Q: The target is a carbohydrate binding module family 25 domain-containing protein from Myxococcus.

Target sequence: MFASSNPLPFGSTAAIHYSADRLTQCRGTINGTTPGWTITGYYQFNDGPVQRFWVAGFSSTPNPPAPSIPLNTRGTLAIWFENTSRWGCQTWDSNFGNNHVFTVQ

Starting antibody Fv: VH: QVQLQESGPGLVKPSETLSLTCTVSGGSTGRYALSWIRQPPGKGLEWIGYINAQERTNYNPSLKSRVTISVDTAKNQFSLNLNSVTAADTAVYYCARHEKIDDDDDDDDDDDEVWGQGTPVTVSS VL: DIVMTQSPLSLPVTPGEPASMSCRSSQSLYIPYEPSEVDWYLQKPGQSPQLLIYLASNRLSGVSDRFSGSGSGTNFTLKISRVEAEDVGVYYCMQLFELPPTFGPGTKVDIK

Predicted starting complex, target first:
Amino acid sequence: MFASSNPLPFGSTAAIHYSADRLTQCRGTINGTTPGWTITGYYQFNDGPVQRFWVAGFSSTPNPPAPSIPLNTRGTLAIWFENTSRWGCQTWDSNFGNNHVFTVQ
Amino acid sequence: QVQLQESGPGLVKPSETLSLTCTVSGGSTGRYALSWIRQPPGKGLEWIGYINAQERTNYNPSLKSRVTISVDTAKNQFSLNLNSVTAADTAVYYCARHEKIDDDDDDDDDDDEVWGQGTPVTVSS
Amino acid sequence: DIVMTQSPLSLPVTPGEPASMSCRSSQSLYIPYEPSEVDWYLQKPGQSPQLLIYLASNRLSGVSDRFSGSGSGTNFTLKISRVEAEDVGVYYCMQLFELPPTFGPGTKVDIK
Repeated sequence: MFASSNPLPFGSTAAIHYSADRLTQCRGTINGTTPGWTITGYYQFNDGPVQRFWVAGFSSTPNPPAPSIPLNTRGTLAIWFENTSRWGCQTWDSNFGNNHVFTVQ
Repeated sequence: QVQLQESGPGLVKPSETLSLTCTVSGGSTGRYALSWIRQPPGKGLEWIGYINAQERTNYNPSLKSRVTISVDTAKNQFSLNLNSVTAADTAVYYCARHEKIDDDDDDDDDDDEVWGQGTPVTVSS
Repeated sequence: DIVMTQSPLSLPVTPGEPASMSCRSSQSLYIPYEPSEVDWYLQKPGQSPQLLIYLASNRLSGVSDRFSGSGSGTNFTLKISRVEAEDVGVYYCMQLFELPPTFGPGTKVDIK
């Protein structure tokens, strides 16, 4: 969530960078080595469809690259995160219910 | 070294409540999801439900109106109550402890799933 | 709930030969780059189920490298490269993608 300006330029691309250290309540390992937890990111332009992406967890390999989001829709971009474990632990980073909101203009 | 053992009556009359207890030894209940699973004679596995360390429960929708799962951390036990049983509830009942689900700083290194041996329950007059 | 189905339900095998079985979910379990939340269990005769494969393709420690799991989306496969007599039992897939967890009906593997 660092280094992003607001408002974001229409027609450009935004990368979402999120540190797994921000959301740590649901942790654990399978077989002594494999994370039994994951962090999922979400983003939504205006009232459009919600998109999901993987941030971290379930693997001891390097995390996937941060998603690149084309900014081809003017208005709002809302972003939030979820930490889960396989057996029902769940916590959210939703900025106290307001989400992480950017303006595309 | 963690062991789970089911206990309870092997015979229950129709319309009564089936009550089973799972005792955990060599480990704890407090940071895990704890499940009950059953297997009718000659058939496959059916998930009954679980309770986890955040006190969240999840029950099989087909059983939800009749099922309660609870944990007693002081006794290191968790329990299944299934109300209003019929012959269709005849099965081997298993308890299970899954991997840890929270961040912790304890020295308990056991993160493997463990099942009990199973206890047969017959529902008959 | 996500319904899991398995094929075949009965799989007679000859020792030394490969075996393959499949599991299908009623909805996609796919999230890009994320391992799928499908586990495989073996229940040997007279025993409780034991975990073999977690997150679609990871073998639990102590499980023979003759076992391999694969798949994504709605289709998942368990393979045994060379069947041995100790592999007899019922193989269940289970999804943890969406609560409640659900098992498939099982594939019974037996020596013919």

A: All structures and binding outcomes here are computational predictions, and none has been measured.

Q: With each chain numbered sequentially, H: and L: marking the antibody's heavy and light chains, and target residues unprefixed, what does L:Glu34Lys in CDR-L1 do?

A: It is predicted to strengthen binding, and this mutant becomes the working design. The glutamate hydrogen-bonds to target Thr38 and lies against Trp54 and Phe58. Lysine gives up the hydrogen bond but packs against all three. Its long aliphatic stem and positive charge may suit the two aromatic rings better than a carboxylate does.

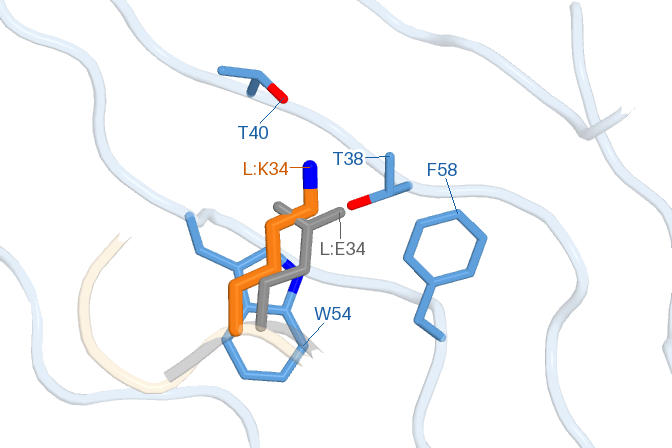
L:Glu34Lys is shown with the old side chain in gray, the new one in orange, and target Thr38, Thr40, Trp54 and Phe58 in blue. Dashes in these pictures mark polar contacts in a single prediction; some don't hold up in repeat predictions, and the text doesn't count them.

Q: What about H:Lys100Ile in CDR-H3?

A: Predicted binding is essentially unchanged, so the lysine stays. It only grazes target Arg27, Gly28 and Thr29, whereas isoleucine rests against Trp87. Several antibody side chains already surround that tryptophan, so another hydrophobic neighbor may add little.

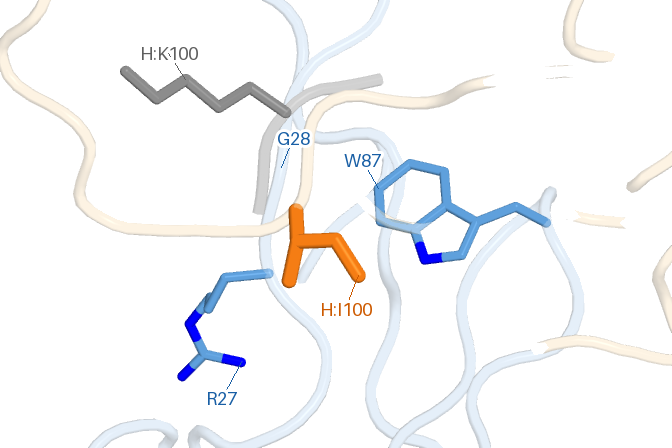
H:Lys100Ile is shown with target Arg27, Gly28 and Trp87.

Q: How does the charge reversal H:Arg56Glu in CDR-H2 fare?

A: The calculation has no real preference, and the arginine is kept. Its packing against target Thr91 gives way to a faint contact between glutamate and Gly88. Neither that packing nor the sign of the charge seems to matter much here.

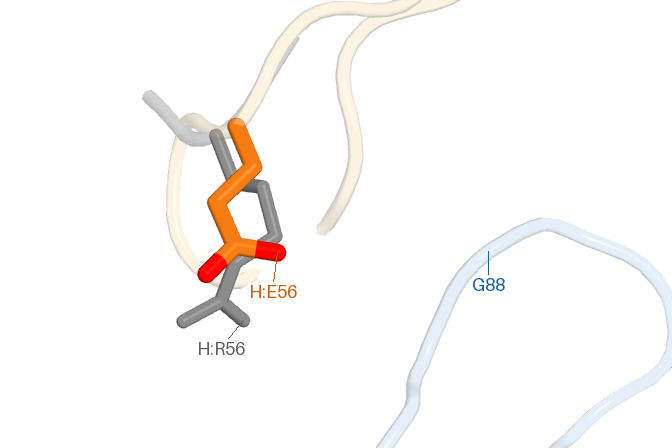
H:Arg56Glu is shown near target Gly88, with the old binder laid onto the new pose.

Q: And H:Glu113Phe + L:Leu60Thr, in CDR-H3 and CDR-L2?

A: Together they leave predicted binding about the same, and neither is adopted. Phenylalanine packs against target Trp87, where the glutamate only skims Arg86 and Trp87, while the smaller threonine loses most of leucine's contact with Asn31. Elsewhere, H:Ser35 and H:Trp47 gain hydrogen bonds to the Trp87 backbone, and H:Glu99 trades its salt bridge with Arg86 for a hydrogen bond to Ser85. The gains and losses may offset each other.

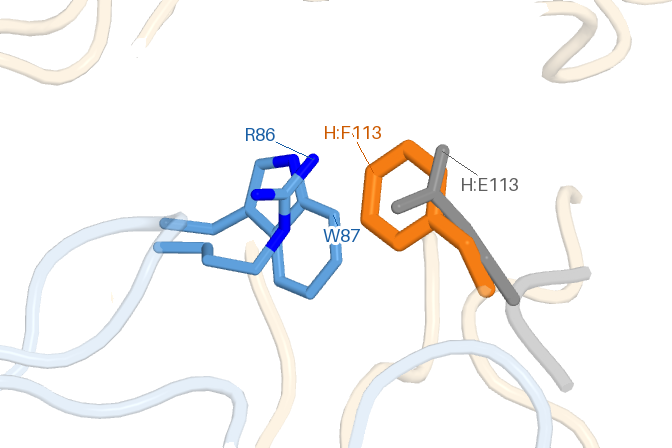
H:Glu113Phe is shown with target Arg86 and Trp87.

Q: What happens with H:Ala53Tyr + H:His98Ala, in CDR-H2 and CDR-H3?

A: Predicted binding is improved, and both swaps join L:Glu34Lys in the working design. Neither H:Ala53 nor H:Tyr53 makes a lasting target contact, and H:Ala98 touches target Trp87 as the histidine does. Around them, H:Ser35 now packs against Trp87, both it and H:Trp47 hydrogen-bond to that residue's backbone, and H:Glu99 loses its salt bridge with Arg86.

Removing the histidine ring may let the bulky indole settle more snugly, but neither swap is tested alone, so the credit belongs to the pair. The same backbone hydrogen bonds appear in the previous mutant without a net benefit, so they may not be the whole explanation.

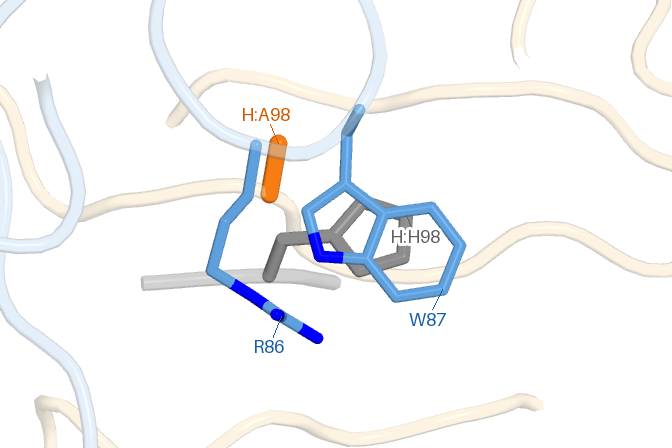
H:His98Ala is shown with target Arg86 and Trp87.

Q: Back in CDR-L1, what does L:Tyr33Gly do?

A: It is predicted to have little effect on binding, and the tyrosine stays. Its ring lies against target Trp54 and Pro65, while glycine hardly reaches Trp54. The neighboring L:Lys34 gains a hydrogen bond to Thr38, which may compensate for the lost packing.

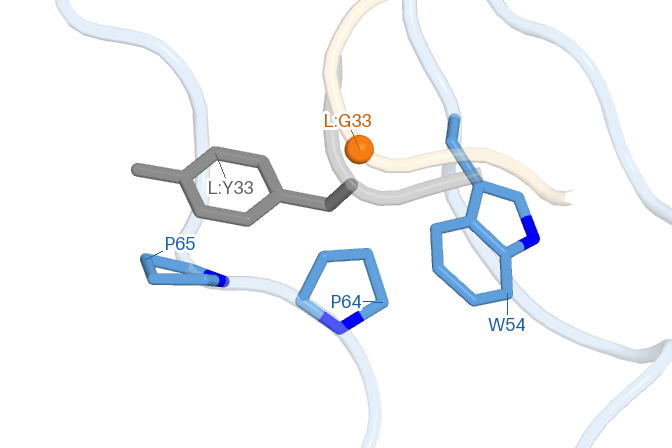
L:Tyr33Gly is shown with target Trp54, Pro64 and Pro65.

Q: How about H:Ser35Thr in CDR-H1?

A: Predicted binding holds about level, so serine remains. Threonine, with its extra methyl group, still touches target Trp87 but lacks serine's hydrogen bond to the backbone. Meanwhile, H:Lys100 and H:Ile101 form backbone-to-backbone hydrogen bonds with Thr29 and Gly28, respectively, and H:Asp111 meets Gly32. These CDR-H3 contacts could balance the loss.

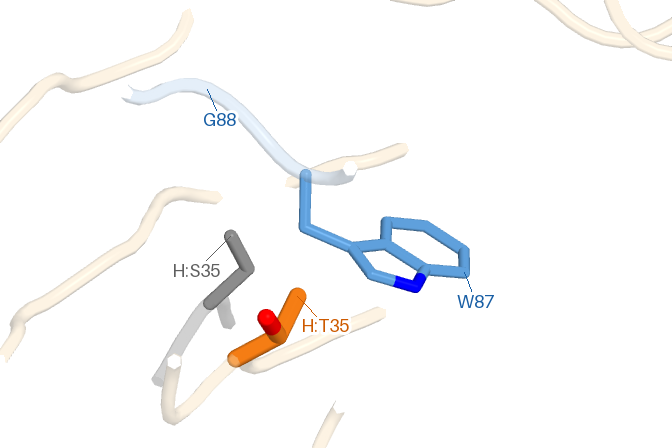
H:Ser35Thr is shown with target Trp87 and Gly88.

Q: What if the glycine swap is paired with one in CDR-L3, as L:Tyr33Gly + L:Leu99Lys?

A: This mutant is neither favored nor disfavored by the calculation and is set aside. Glycine again gives up the packing on target Trp54 and Pro65 as L:Lys34 bonds to Thr38. L:Lys99 lies against Gly88 and Gln90 just as leucine does, suggesting that its aliphatic stem can stand in for a hydrophobic side chain there.

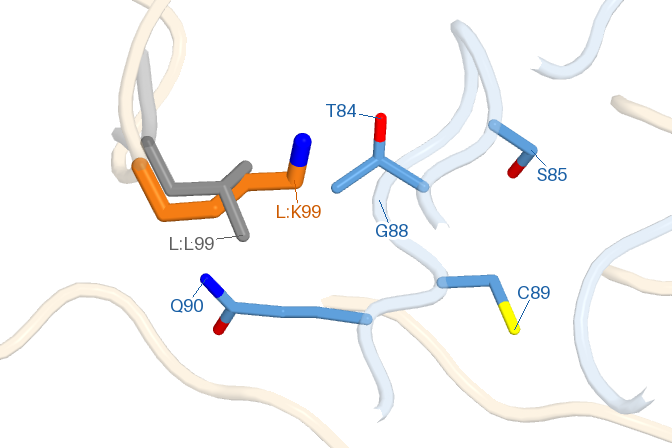
L:Leu99Lys is shown with target Thr84, Ser85, Gly88, Cys89 and Gln90.

Q: What comes of H:Glu113Gly in CDR-H3?

A: Predicted binding barely moves, and the glutamate is retained. In the current working design it forms a salt bridge with target Arg86 and packs against Trp87. Glycine does neither, and the hydrogen bond from L:Tyr41 to Arg86 disappears too. The contacts do not explain why these losses cost so little.

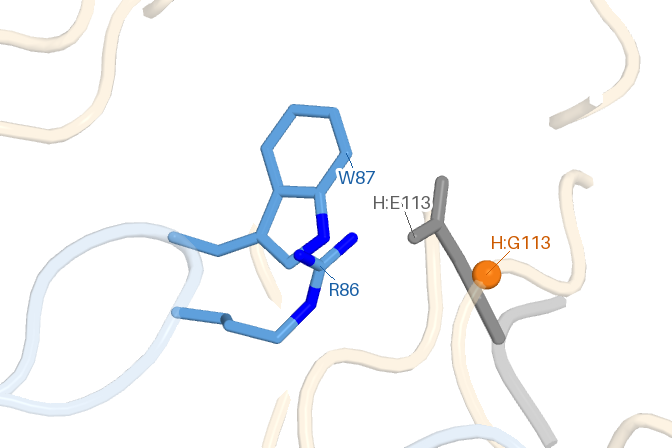
H:Glu113Gly is shown with target Arg86 and Trp87.

Q: And H:Asn58Ser in CDR-H2?

A: The swap is predicted to be neutral for binding and is not carried forward. Both asparagine and serine hydrogen-bond to the backbone of target Gly88, so either small polar side chain appears able to do the job.

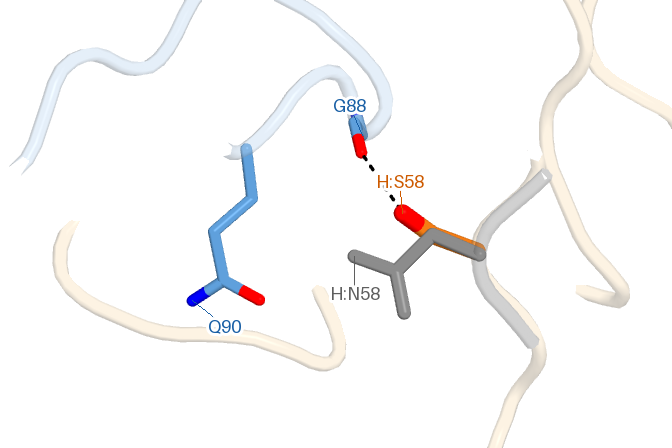
H:Asn58Ser is shown with target Gly88 and Gln90.

Q: How does H:Arg97Lys + L:Leu99Ile, in CDR-H3 and CDR-L3, compare?

A: Predicted binding is about equal to that of the working design, which stays as it is. The arginine only brushes target Trp87, and lysine has no stable target contact. Isoleucine keeps leucine's contact with Gly88 but loses Gln90. Both swaps preserve the side chain's character, and the lost contacts seem marginal.

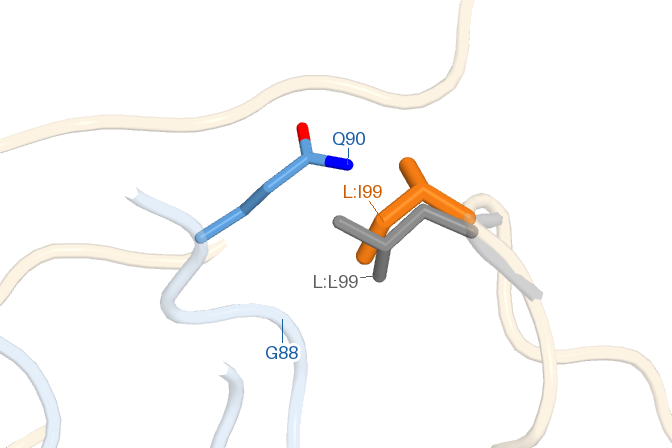
L:Leu99Ile is shown with target Gly88 and Gln90.

Q: What about L:Tyr33Val + L:Glu98Asp, in CDR-L1 and CDR-L3?

A: No appreciable change in binding is predicted, so neither is kept. Valine holds on to target Trp54 but not Pro65, and L:Lys34 again gains its hydrogen bond to Thr38. Aspartate, though shorter than glutamate, preserves the salt bridge with Arg52, so either acid apparently reaches that positive charge.

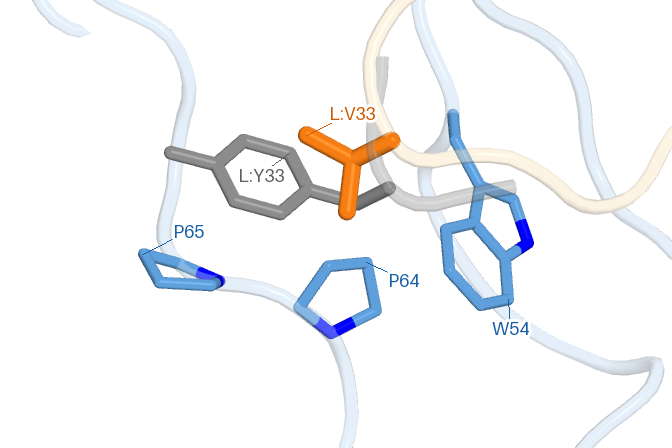
L:Tyr33Val is shown with target Trp54, Pro64 and Pro65.

Q: What does H:Asp103Glu + L:Leu99Ile do, in CDR-H3 and CDR-L3?

A: It leaves predicted binding much the same, and the working design stands. The aspartate has no persistent target contact, and the longer glutamate only just reaches Thr29 and Gly32. Isoleucine this time packs against both Gly88 and Gln90, like leucine. H:Lys100 gains a backbone hydrogen bond with Thr29, to no evident benefit.

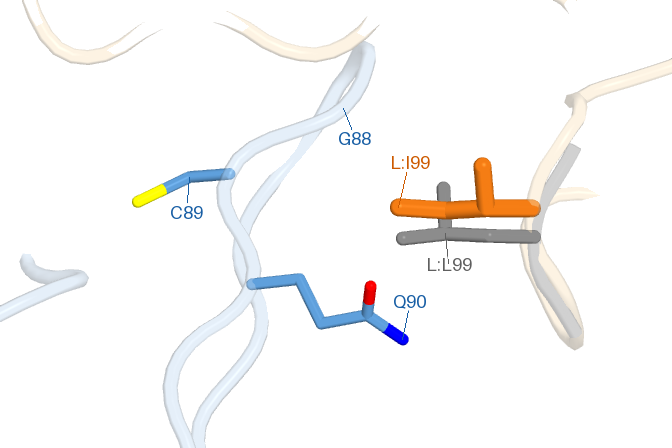
L:Leu99Ile is shown with target Gly88, Cys89 and Gln90.

Q: And H:Ala98Met + L:Tyr54Arg, in CDR-H3 and the light-chain framework?

A: This pair is predicted to weaken binding greatly and is rejected. The tyrosine packs against target Ile30 and Asn31 and hydrogen-bonds to Asn31, while arginine keeps only the Ile30 contact. Methionine still touches Trp87, but the antibody shifts on the target. H:Ser35 loses its hydrogen bond and packing with Trp87, and H:Ile37 loses its packing there as well. New contacts from H:Ala33 to Trp87 and from H:Asn52 to Gly88 do not make up the difference.

Methionine may crowd the tryptophan's pocket, and arginine may be a poor substitute for a flat ring with a hydroxyl. Either swap, or both, could be responsible.

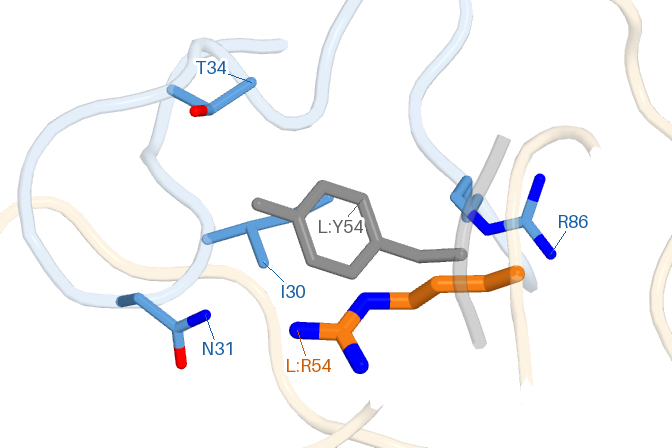
L:Tyr54Arg is shown with target Ile30, Asn31, Thr34 and Arg86.

Q: Which design comes out best overall?

A: The one carrying L:Glu34Lys + H:Ala53Tyr + H:His98Ala. Its predicted binding is improved over the start, with moderate confidence in the modelled interface.

Its sequence: VH: QVQLQESGPGLVKPSETLSLTCTVSGGSTGRYALSWIRQPPGKGLEWIGYINYQERTNYNPSLKSRVTISVDTAKNQFSLNLNSVTAADTAVYYCARAEKIDDDDDDDDDDDEVWGQGTPVTVSS VL: DIVMTQSPLSLPVTPGEPASMSCRSSQSLYIPYKPSEVDWYLQKPGQSPQLLIYLASNRLSGVSDRFSGSGSGTNFTLKISRVEAEDVGVYYCMQLFELPPTFGPGTKVDIK

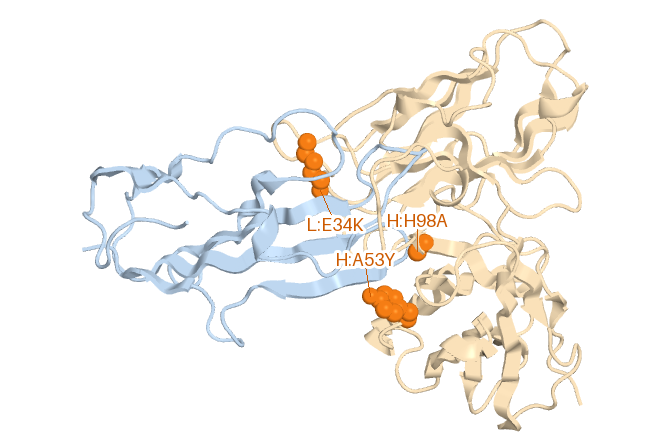
The whole final complex is shown with the target in pale blue, the binder in pale orange, and the side chains that differ from the start as orange spheres.

Q: So what does this target want from a binder?

A: The predictions favor a roomy, largely aromatic pocket for target Trp87, lined by H:Ile37, H:Trp47, H:Tyr50, H:Trp115 and L:Tyr41. The small H:Ala98 is favored there, though only tested together with H:Tyr53. H:Ser35, H:Trp47 and a small polar residue at H:58 supply hydrogen bonds to the backbone of Trp87 and Gly88.

At the aromatic patch of Trp54 and Phe58, the calculation prefers lysine to glutamate at L:34, the only gain traced to a single swap. Acids meet the target's arginines, with L:Asp39 at Arg86 and either acid at L:98 facing Arg52, while L:Tyr54 offers a ring and a hydrogen bond to the Ile30 and Asn31 loop.

Positions H:56, H:100, H:113, L:33 and L:99 tolerate the swaps tried, and extra contacts alone do not guarantee better predicted binding. What the predictions argue against is combining a bulky methionine at H:98 with arginine in place of L:Tyr54.